Antibody Fv variants against a bacterial ABM domain-containing protein

The starting design is an antibody Fv that sits across the helices of a bacterial ABM domain-containing protein and reaches onto the neighbouring strands. Nothing here was assayed: all structures and all effects on binding are a model's predictions.

Target sequence: MSITVNLYYSGINGNARKFAEEMENSGTAAAIRNEDGNEKYEYFFPMNDPETVLLIDSWRDQNAIDAHHASPMMTTIAHLRNKYDLHMKVERYVSDTVEVPSSDVKFIRE

Starting design: VH: QVQLQESGPGLVKPSQTLSLTCSFSGFSVSPWGAAYGWIRQPSGKGLEWLAHIYASPAAVYNPSLKSRLTISKDTSKNQVSLKITSVTAADTAVYFCARLDNYDLNFDSWGQGTLVTVSS VL: DIQMTQSTSSLSASVGDRVTITCRASQSIEVGLNWYQQKPGKAVKLLIYWASNLESGVPSRFSGSGSGTDYTLTISSLQQEDFATYFCQQHYDTPYTFGQGTKLEIK

The predicted pose of the binder on its target:
């Protein structure tokens, strides 16, 4: 089952957004998306909290997450987090289904 | 807070296999966000990282010792074990179990250590 | 392997003194450095992570600084409970490596 981790990065002076921009502009986020078993690695901005950035970070299974955590990529991420003086809150979820309910299909556009 | 306790044989003869067990208990907010590992300290000397193991259980080893080390886990018992084969007097040390935070890459919880002596 | 050197193996000081312990890496470790405190018979305690971040529950008299290859741990006003051995450790690359330690003793 897929695993999704929500990471809430918070800071001051717009540092969380600068961190997310550097993760994208440096190619680091793209490299993580290319890791075996990564299913999503996307940054989102809360509408009413300018000092927080949400990362939605999805993986095929626990083996894929552990390989990511064992990789040199974790040093790169941690260095950038420290550079921008960010605090992190982590939430973990496991998918309970892979199908869209039939009642919802009519609202999905590809 | 996680509490860690090492268990070991105390005395091992040269050429034998050293087996260590770490039991952990207590609250962990992010058990999937941590690895557990082993660090040793010979008497009066510095600390040497040996190995750590993740939930899955992917493992990372110190390359200088990799051929002699095996780290494993038993999730049902909350235990991590280390085996060191073909021991010599150089393996005499206090062995510590520690928790590695996957995000900050620091050993944030340690056991008190267990002494293992390799002697004939 | 990245070698970590603590040039001073033993340091004598009195309660109230300002103490500085140094650590040098054999190559740049980009602030990937932790400081630990060790007392006999007790669990090792994390003090500082990422060279300068104070671990929760550690007294504010402890601070860390440095970049590149040169790092310091400072105790601004030494207390009785601070007499211990202090280790630096790099996590820039595996194998993770430690300095040999600096023992802080009562003068």
């Amino acid at each position: 089952m897929s695993i999704t981790v929500n990471l809430y990065y918070s800071g001051i002076n717009g540092n969380a957004r600068k961190f997310a921009e550097e993760m994208e502009n440096s190619g680091t986020a793209a490299a993580i998306r290319n890791e075996d078993g990564n299913e999503k690695y996307e940054y989102f901005f809360p509408m009413n909290d300018p000092e927080t950035v949400l990362l939605i970070d999805s993986w095929r299974d626990q083996n894929a997450i552990d390989a990511h955590h064992a990789s040199p990529m974790m040093t790169t991420i941690a260095h950038l987090r420290n550079k921008y003086d960010l605090h992190m809150k982590v939430e973990r979820y496991v998918s309970d289904t892979v199908e869209v309910p039939s009642s919802d299909v009519k609202f999905i556009r590809e | 807070q996680v509490q860690l306790q090492e268990s070991g044989p105390g005395l091992v003869k040269p050429s034998q296999t050293l087996s260590l067990t770490c039991s952990f208990s207590g609250f962990s907010v992010s058990p999937w966000g941590a690895a557990y590992g082993w660090i040793r300290q010979p008497s009066g000397k510095g600390l040497e990282w040996l190995a750590h193991i993740y939930a899955s259980p992917a493992a990372v080893y110190n390359p200088s010792l990799k051929s002699r080390l095996t780290i494993s886990k038993d999730t049902s018992k909350n235990q991590v074990s280390l085996k060191i084969t073909s021991v010599t007097a150089a393996d005499t040390a206090v062995y510590f179990c520690a928790r590695l935070d996957n995000y900050d890459l620091n050993f944030d919880s340690w056991g008190q250590g267990t002494l293992v002596t390799v002697s004939s | 392997d990245i070698q970590m050197t603590q040039s001073t193996s033993s340091l004598s000081a009195s309660v109230g003194d300002r103490v500085t312990i140094t650590c040098r890496a054999s190559q740049s470790i980009e602030v990937g450095l932790n400081w630990y405190q060790q007392k006999p018979g007790k669990a090792v305690k994390l003090l500082i992570y990422w060279a300068s971040n104070l671990e929760s529950g550690v007294p504010s008299r402890f601070s860390g600084s440095g970049s590149g290859t040169d790092y310091t741990l400072t105790i601004s006003s030494l207390q009785q409970e601070d007499f211990a051995t202090y280790f630096c450790q790099q996590h820039y690359d595996t194998p993770y490596t430690f300095g040999q330690g600096t023992k802080l003793e009562i003068k």

Numbering runs sequentially along each chain. Binder residues are marked VH or VL, and unmarked residues belong to the target.

In CDR-H2, VH Y54 lies against target D66, H69 and A70, while VH S56 hydrogen-bonds to N63 and D66. In CDR-H3, VH N102 hydrogen-bonds to H69, VH Y103 rests on M74 and M88, and VH D104 forms a salt bridge with R81. VH W32 reaches V5, V90 and R92. VL W50 covers A78, H79 and N82, and VL N53 hydrogen-bonds to N82. Each trial is made from, and compared with, the best design so far, called the working design.

Trial 1 makes the CDR-L1 change VL E30V, which ranks higher. The glutamate only grazes target H79, whereas the valine packs against it. A compact nonpolar side chain probably suits the histidine ring better than a long, charged one does from this position. The change enters the working design.

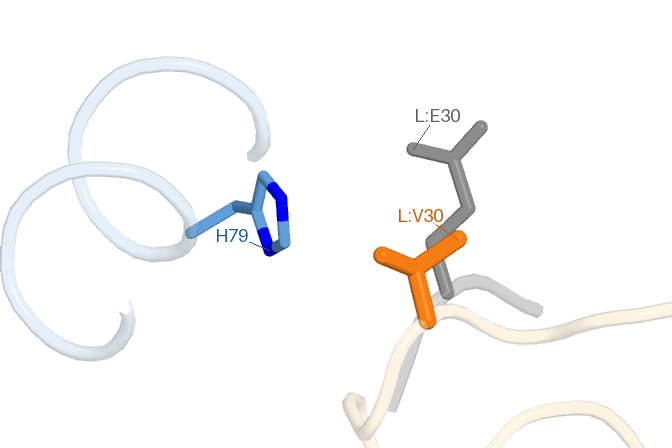
VL E30V beside target H79, with the old side chain gray, the new one orange and target residues blue. In every panel, a dashed line is a polar contact in that particular model; the text counts only contacts that most of the models share.

Trial 2, VL V31D, is predicted to be tolerated, with no gain. The valine makes marginal contact with H79, and the aspartate finds no steady partner, so little is lost or added. The working design stays as it is.

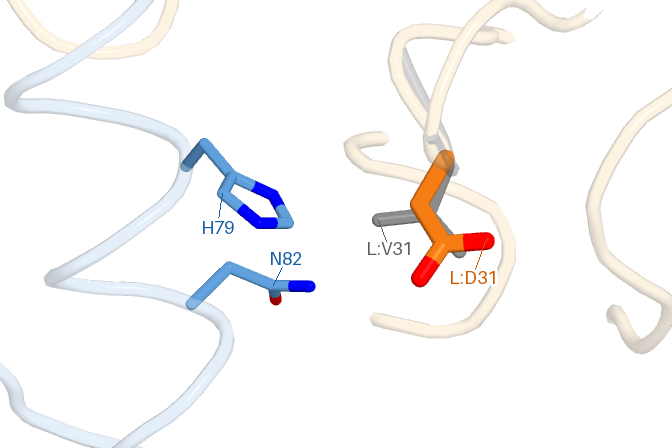
VL V31D with target H79 and N82.

Trial 3 combines VH W32Y/Y54N/A55E and is computed to be unfavorable. The pose shifts. Where the tryptophan lay on R92, VH Y32 meets V5, L7, I65 and H69 and hydrogen-bonds to target D57. VH N54 bonds to D66 but lacks the ring that covered H69 and A70, and VH E55 hardly reaches Q62. A looser CDR-H2 may outweigh the new contacts, though the three changes cannot be separated. None is kept.

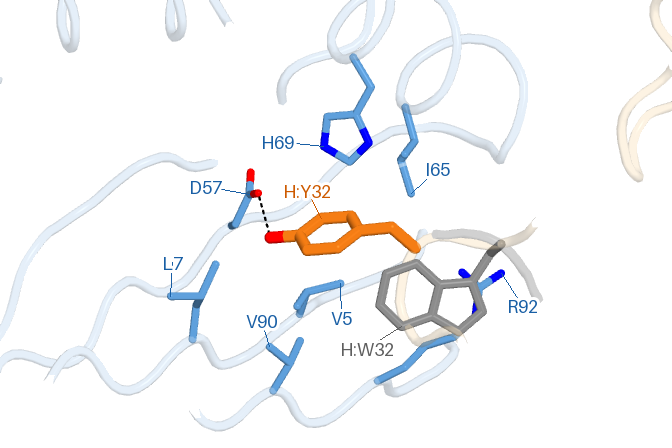
VH W32Y with target V5, L7, D57, I65, H69, V90 and R92.

With VH Y54F in trial 4, the design ranks lower. Phenylalanine lies on D66, H69 and A70 just as tyrosine does, so the contacts do not explain the result. The only chemical difference is the hydroxyl, which may offer a useful polar interaction or keep the ring's edge comfortable in water. Tyrosine stays.

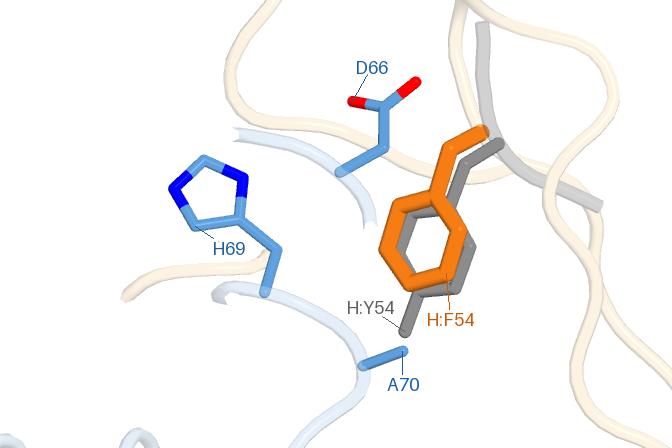
VH Y54F with target D66, H69 and A70.

Trial 5 introduces VH S56G/A58T, and the modelled interface improves. Glycine gives up the serine's side-chain bonds to N63 and D66 but keeps the backbone bond to D66. VH T58, replacing an alanine that scarcely met D66, packs on it and bonds to it through both backbone and hydroxyl. VH P57 also settles against N63, while VH A55 loses its backbone bond. The loop plausibly arranges its hydrogen-bond donors better around the target's carboxylate. Both changes are carried forward and share the credit.

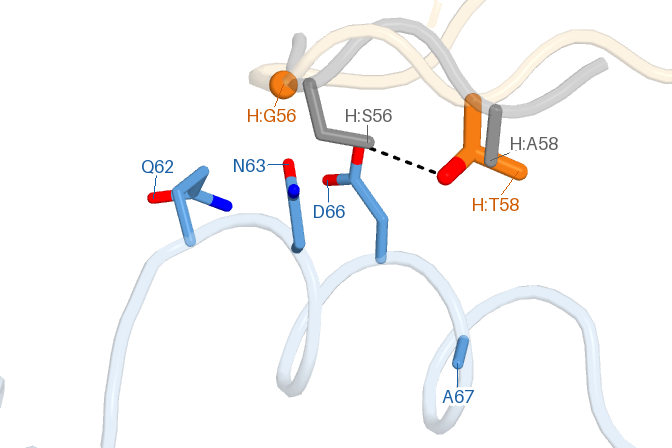
VH S56G/A58T with target Q62, N63, D66 and A67.

Trial 6, VH G56R, is predicted to be severely damaging. The glycine's backbone bonds to D66, but with arginine the binder cannot be placed reliably, so there are no new contacts to read. Serine and glycine both fit here, which suggests that the loop runs too close to the helix for a long side chain. Glycine is retained.

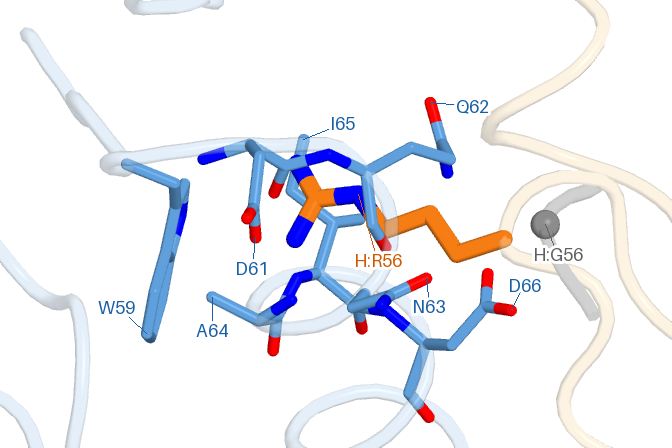
VH G56R laid onto the working design's pose, with target W59 and D61 through D66.

Trial 7 tries VH G33L/A55S and ranks about level with the working design. VH L33 reaches V90, which glycine did not, and VH S55 turns a faint contact with Q62 into a hydrogen bond. VH Y54 gains a bond to the H69 backbone, but VH Y103 loses its contact with V90. The gains and the loss may offset each other, and neither change is adopted.

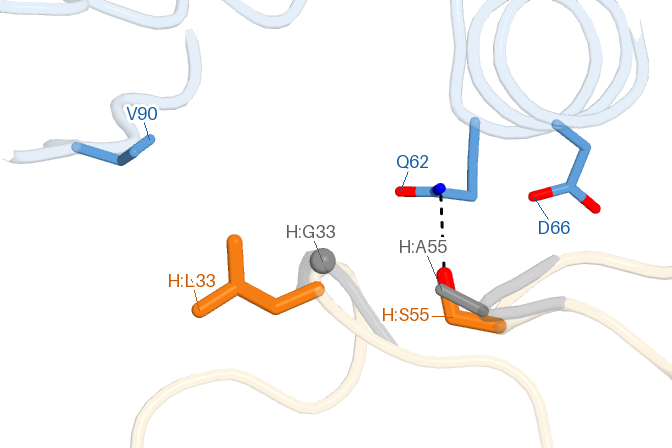
VH G33L/A55S with target Q62, D66 and V90.

In trial 8, VH Y103Q, the modelled interface deteriorates. The tyrosine spans M74, M88 and V90. Glutamine keeps the backbone bond to R81 and adds a bond to H69, but of that nonpolar group it touches only M88, and CDR-H1 rearranges its contacts nearby. A slim polar side chain seems a poor substitute for a broad ring on this hydrophobic patch, and the change is dropped.

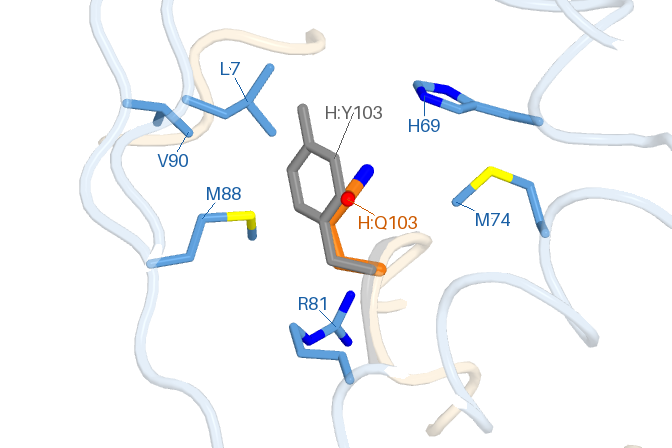
VH Y103Q with target L7, H69, M74, R81, M88 and V90.

Trial 9 pairs VH P57D with VL T94K and is predicted to be advantageous. VH D57 trades the proline's contact with N63 for a backbone hydrogen bond to D66. Proline has no amide hydrogen to donate, so any benefit here may come from freeing the backbone more than from adding an acid. In CDR-L3, VL K94 reaches the backbone of A70, where threonine had no lasting contact. Either change or both could be responsible, and both join the working design.

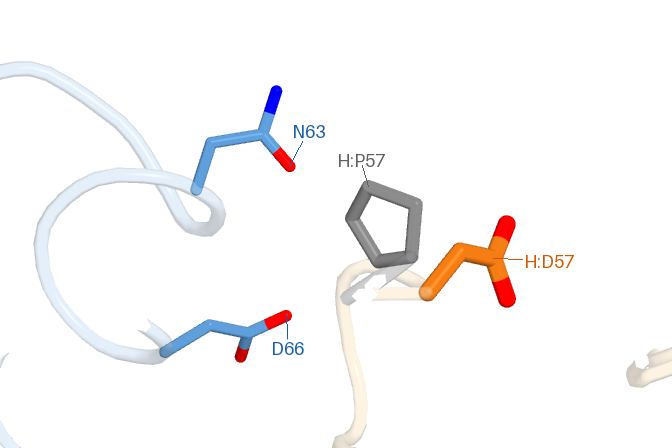
VH P57D with target N63 and D66.

Trial 10, VH Y54F/G56E/Y103D, ranks far lower. No trustworthy pose emerges, so any explanation rests on the old contacts. VH E56 would put a negative side chain beside D66, and VH D103 would put another where tyrosine now covers L7, M74, M88 and V90. VH Y54F is already unfavorable alone. All three may contribute, and all are discarded.

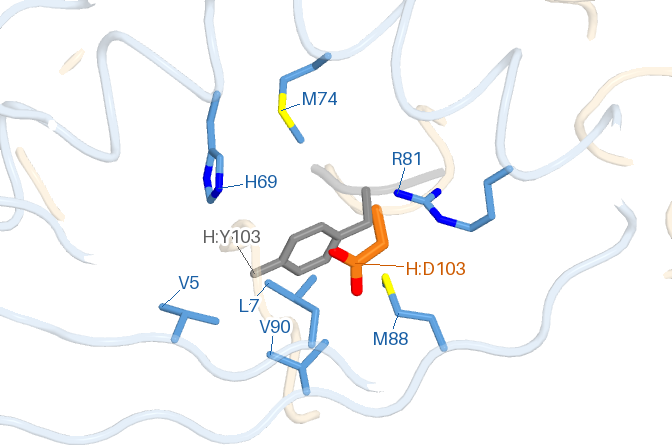
VH Y103D laid onto the working design's pose, with target residues including L7, M74, M88 and V90.

Trial 11 joins VH A55S/Y103F with VL V30D and is computed to be strongly unfavorable. The pose shifts, and VH F103 contacts H69, M74 and M88 without the tyrosine's reach to L7 and V90 or its backbone bond to R81. CDR-H2 loosens too: VH S55 only brushes Q62 and D66, VH Y54 leaves H69, and VH D57 loses its bond to D66. VL D30 exchanges the valine's packing on H79 for a hydrogen bond and touches T75, apparently too little to compensate. No single change can be blamed, and the working design stands.

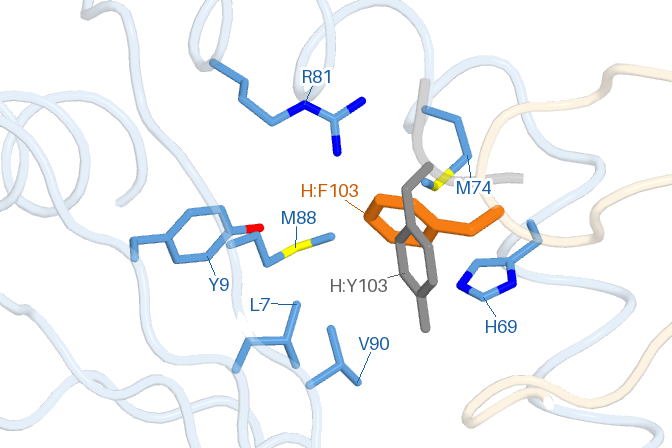
VH Y103F with target L7, Y9, H69, M74, R81, M88 and V90.

Trial 12, VH N102T, is computed to be neutral. Like asparagine, threonine packs on H69 and hydrogen-bonds to it, and VH Y103 now touches H69 as well. Either small polar residue appears able to do this job. The working design keeps asparagine.

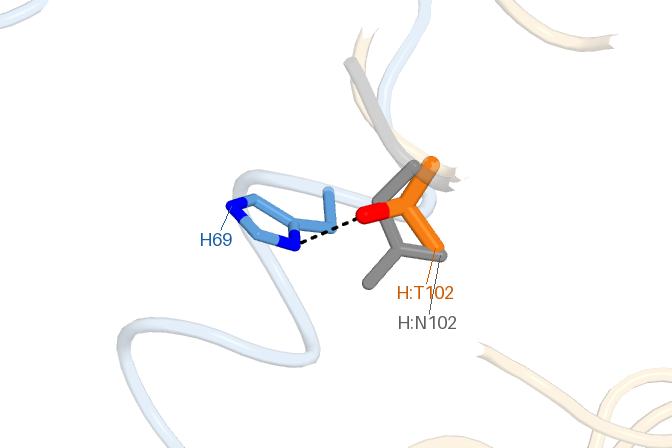
VH N102T with target H69.

Trial 13 makes VL V30I/V31D/H91P and is computed to be favorable. VL I30 preserves the packing on H79. VL D31 hydrogen-bonds to H79 and N82, both of which the valine only skimmed, and VL W50 gains a backbone bond to N82. VL P91, like the histidine before it, hardly meets T75. The new polar network is a plausible cause, but VL V31D alone made no difference in trial 2, so any benefit from it seems to depend on its companions or on changes adopted since. All three are carried forward.

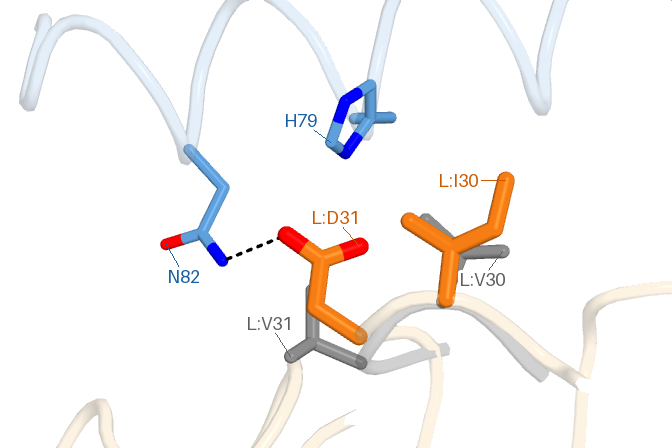
VL V30I/V31D with target H79 and N82.

Trial 14, VH W32D with VL I30T, is predicted to be tolerated and leaves the ranking about unchanged. The aspartate loses the tryptophan's contact with R92, and the threonine retains only a slight touch on H79, while VH Y54 gains a bond to the H69 backbone. The lost contacts may be worth little, or the new bond may make up for them. The pair is not kept.

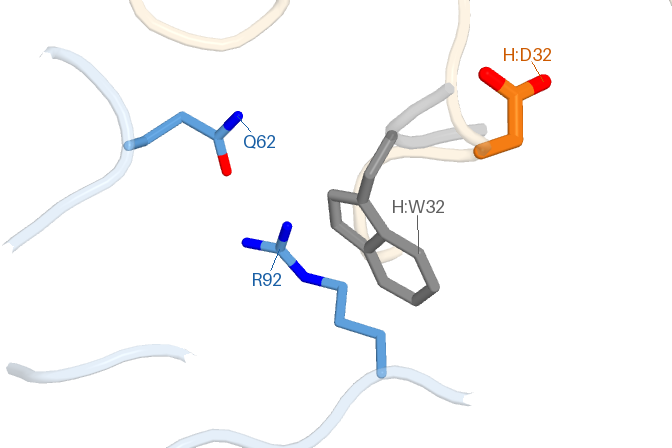
VH W32D with target Q62 and R92.

Trial 15 combines VH Y54N with VL D31H, and the modelled interface deteriorates sharply. VH N54 still touches D66 but no longer covers H69 or A70. VL H31 loses the aspartate's bonds to H79 and N82, and the backbone bond from VL W50 to N82 goes too. Weakening two separate parts of the interface at once probably explains the size of the drop. Both changes are rejected.

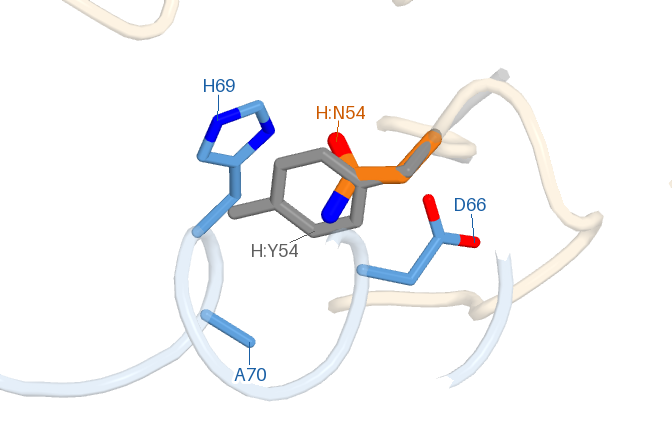
VH Y54N with target D66, H69 and A70.

Trial 16, VH T58N/Y103V, ranks lower. VH N58 rests on D66 without the threonine's hydrogen bonds. VH V103 keeps the backbone bond to R81 but loses L7, M74, M88 and V90, suggesting that a nonpolar side chain also needs enough reach. Either loss could account for the result, and the working design is unchanged.

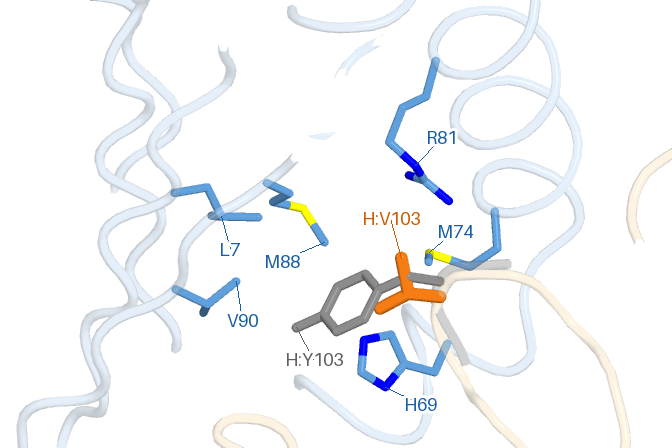
VH Y103V with target L7, H69, M74, R81, M88 and V90.

Trial 17 pairs VH Y103S with VL D31Q and is predicted to be damaging. Serine holds the backbone bond to R81 but gives up the tyrosine's hydrophobic contacts. VL Q31 has no stable contact where the aspartate bonded to H79 and N82. VH L105 also leaves T75, and VL W50 loses its bond to N82. The cost may be shared between the two sites, and neither change is kept.

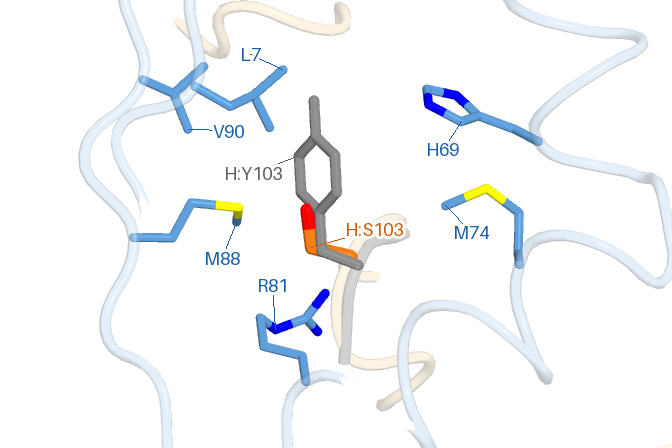
VH Y103S with target L7, H69, M74, R81, M88 and V90.

The best design overall is that of trial 13, which ranks far higher than the start and has a confidently predicted interface. It differs from the start by VH S56G/P57D/A58T and VL E30I/V31D/H91P/T94K.

Final design: VH: QVQLQESGPGLVKPSQTLSLTCSFSGFSVSPWGAAYGWIRQPSGKGLEWLAHIYAGDTAVYNPSLKSRLTISKDTSKNQVSLKITSVTAADTAVYFCARLDNYDLNFDSWGQGTLVTVSS VL: DIQMTQSTSSLSASVGDRVTITCRASQSIIDGLNWYQQKPGKAVKLLIYWASNLESGVPSRFSGSGSGTDYTLTISSLQQEDFATYFCQQPYDKPYTFGQGTKLEIK

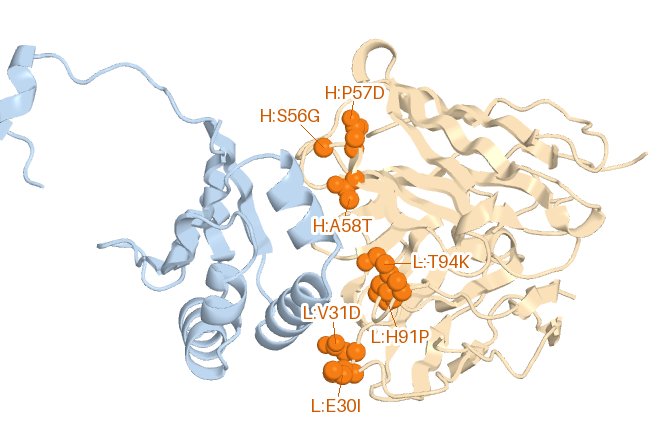
The whole final complex, with the target pale blue, the binder pale orange and side chains that differ from the start as orange spheres.

Against this target, the predictions favor tyrosine at both VH 54 and VH 103. VH Y54 covers D66, H69 and A70, and even phenylalanine ranks lower there. VH Y103 spans the hydrophobic patch of L7, M74, M88 and V90. Every variant that replaces it ranks lower, although only glutamine is tested alone. Beside it, asparagine or threonine at VH 102 serves H69, and VH D104, which is never varied, pairs with R81.

Around target D66, the predictions favor a close-fitting loop of hydrogen-bond donors: glycine at VH 56, a free backbone amide at VH 57 and threonine at VH 58. Around H79 and N82, they favor a branched nonpolar residue at VL 30 and, in the final setting, aspartate at VL 31 alongside VL W50. Lysine at VL 94 adds a bond to the A70 backbone, while the contact from VH W32 appears more dispensable.

The predictions argue against long, charged side chains at VH 56, small or polar replacements for either tyrosine ring, and combinations that strip hydrogen bonds from D66 or from H79 and N82.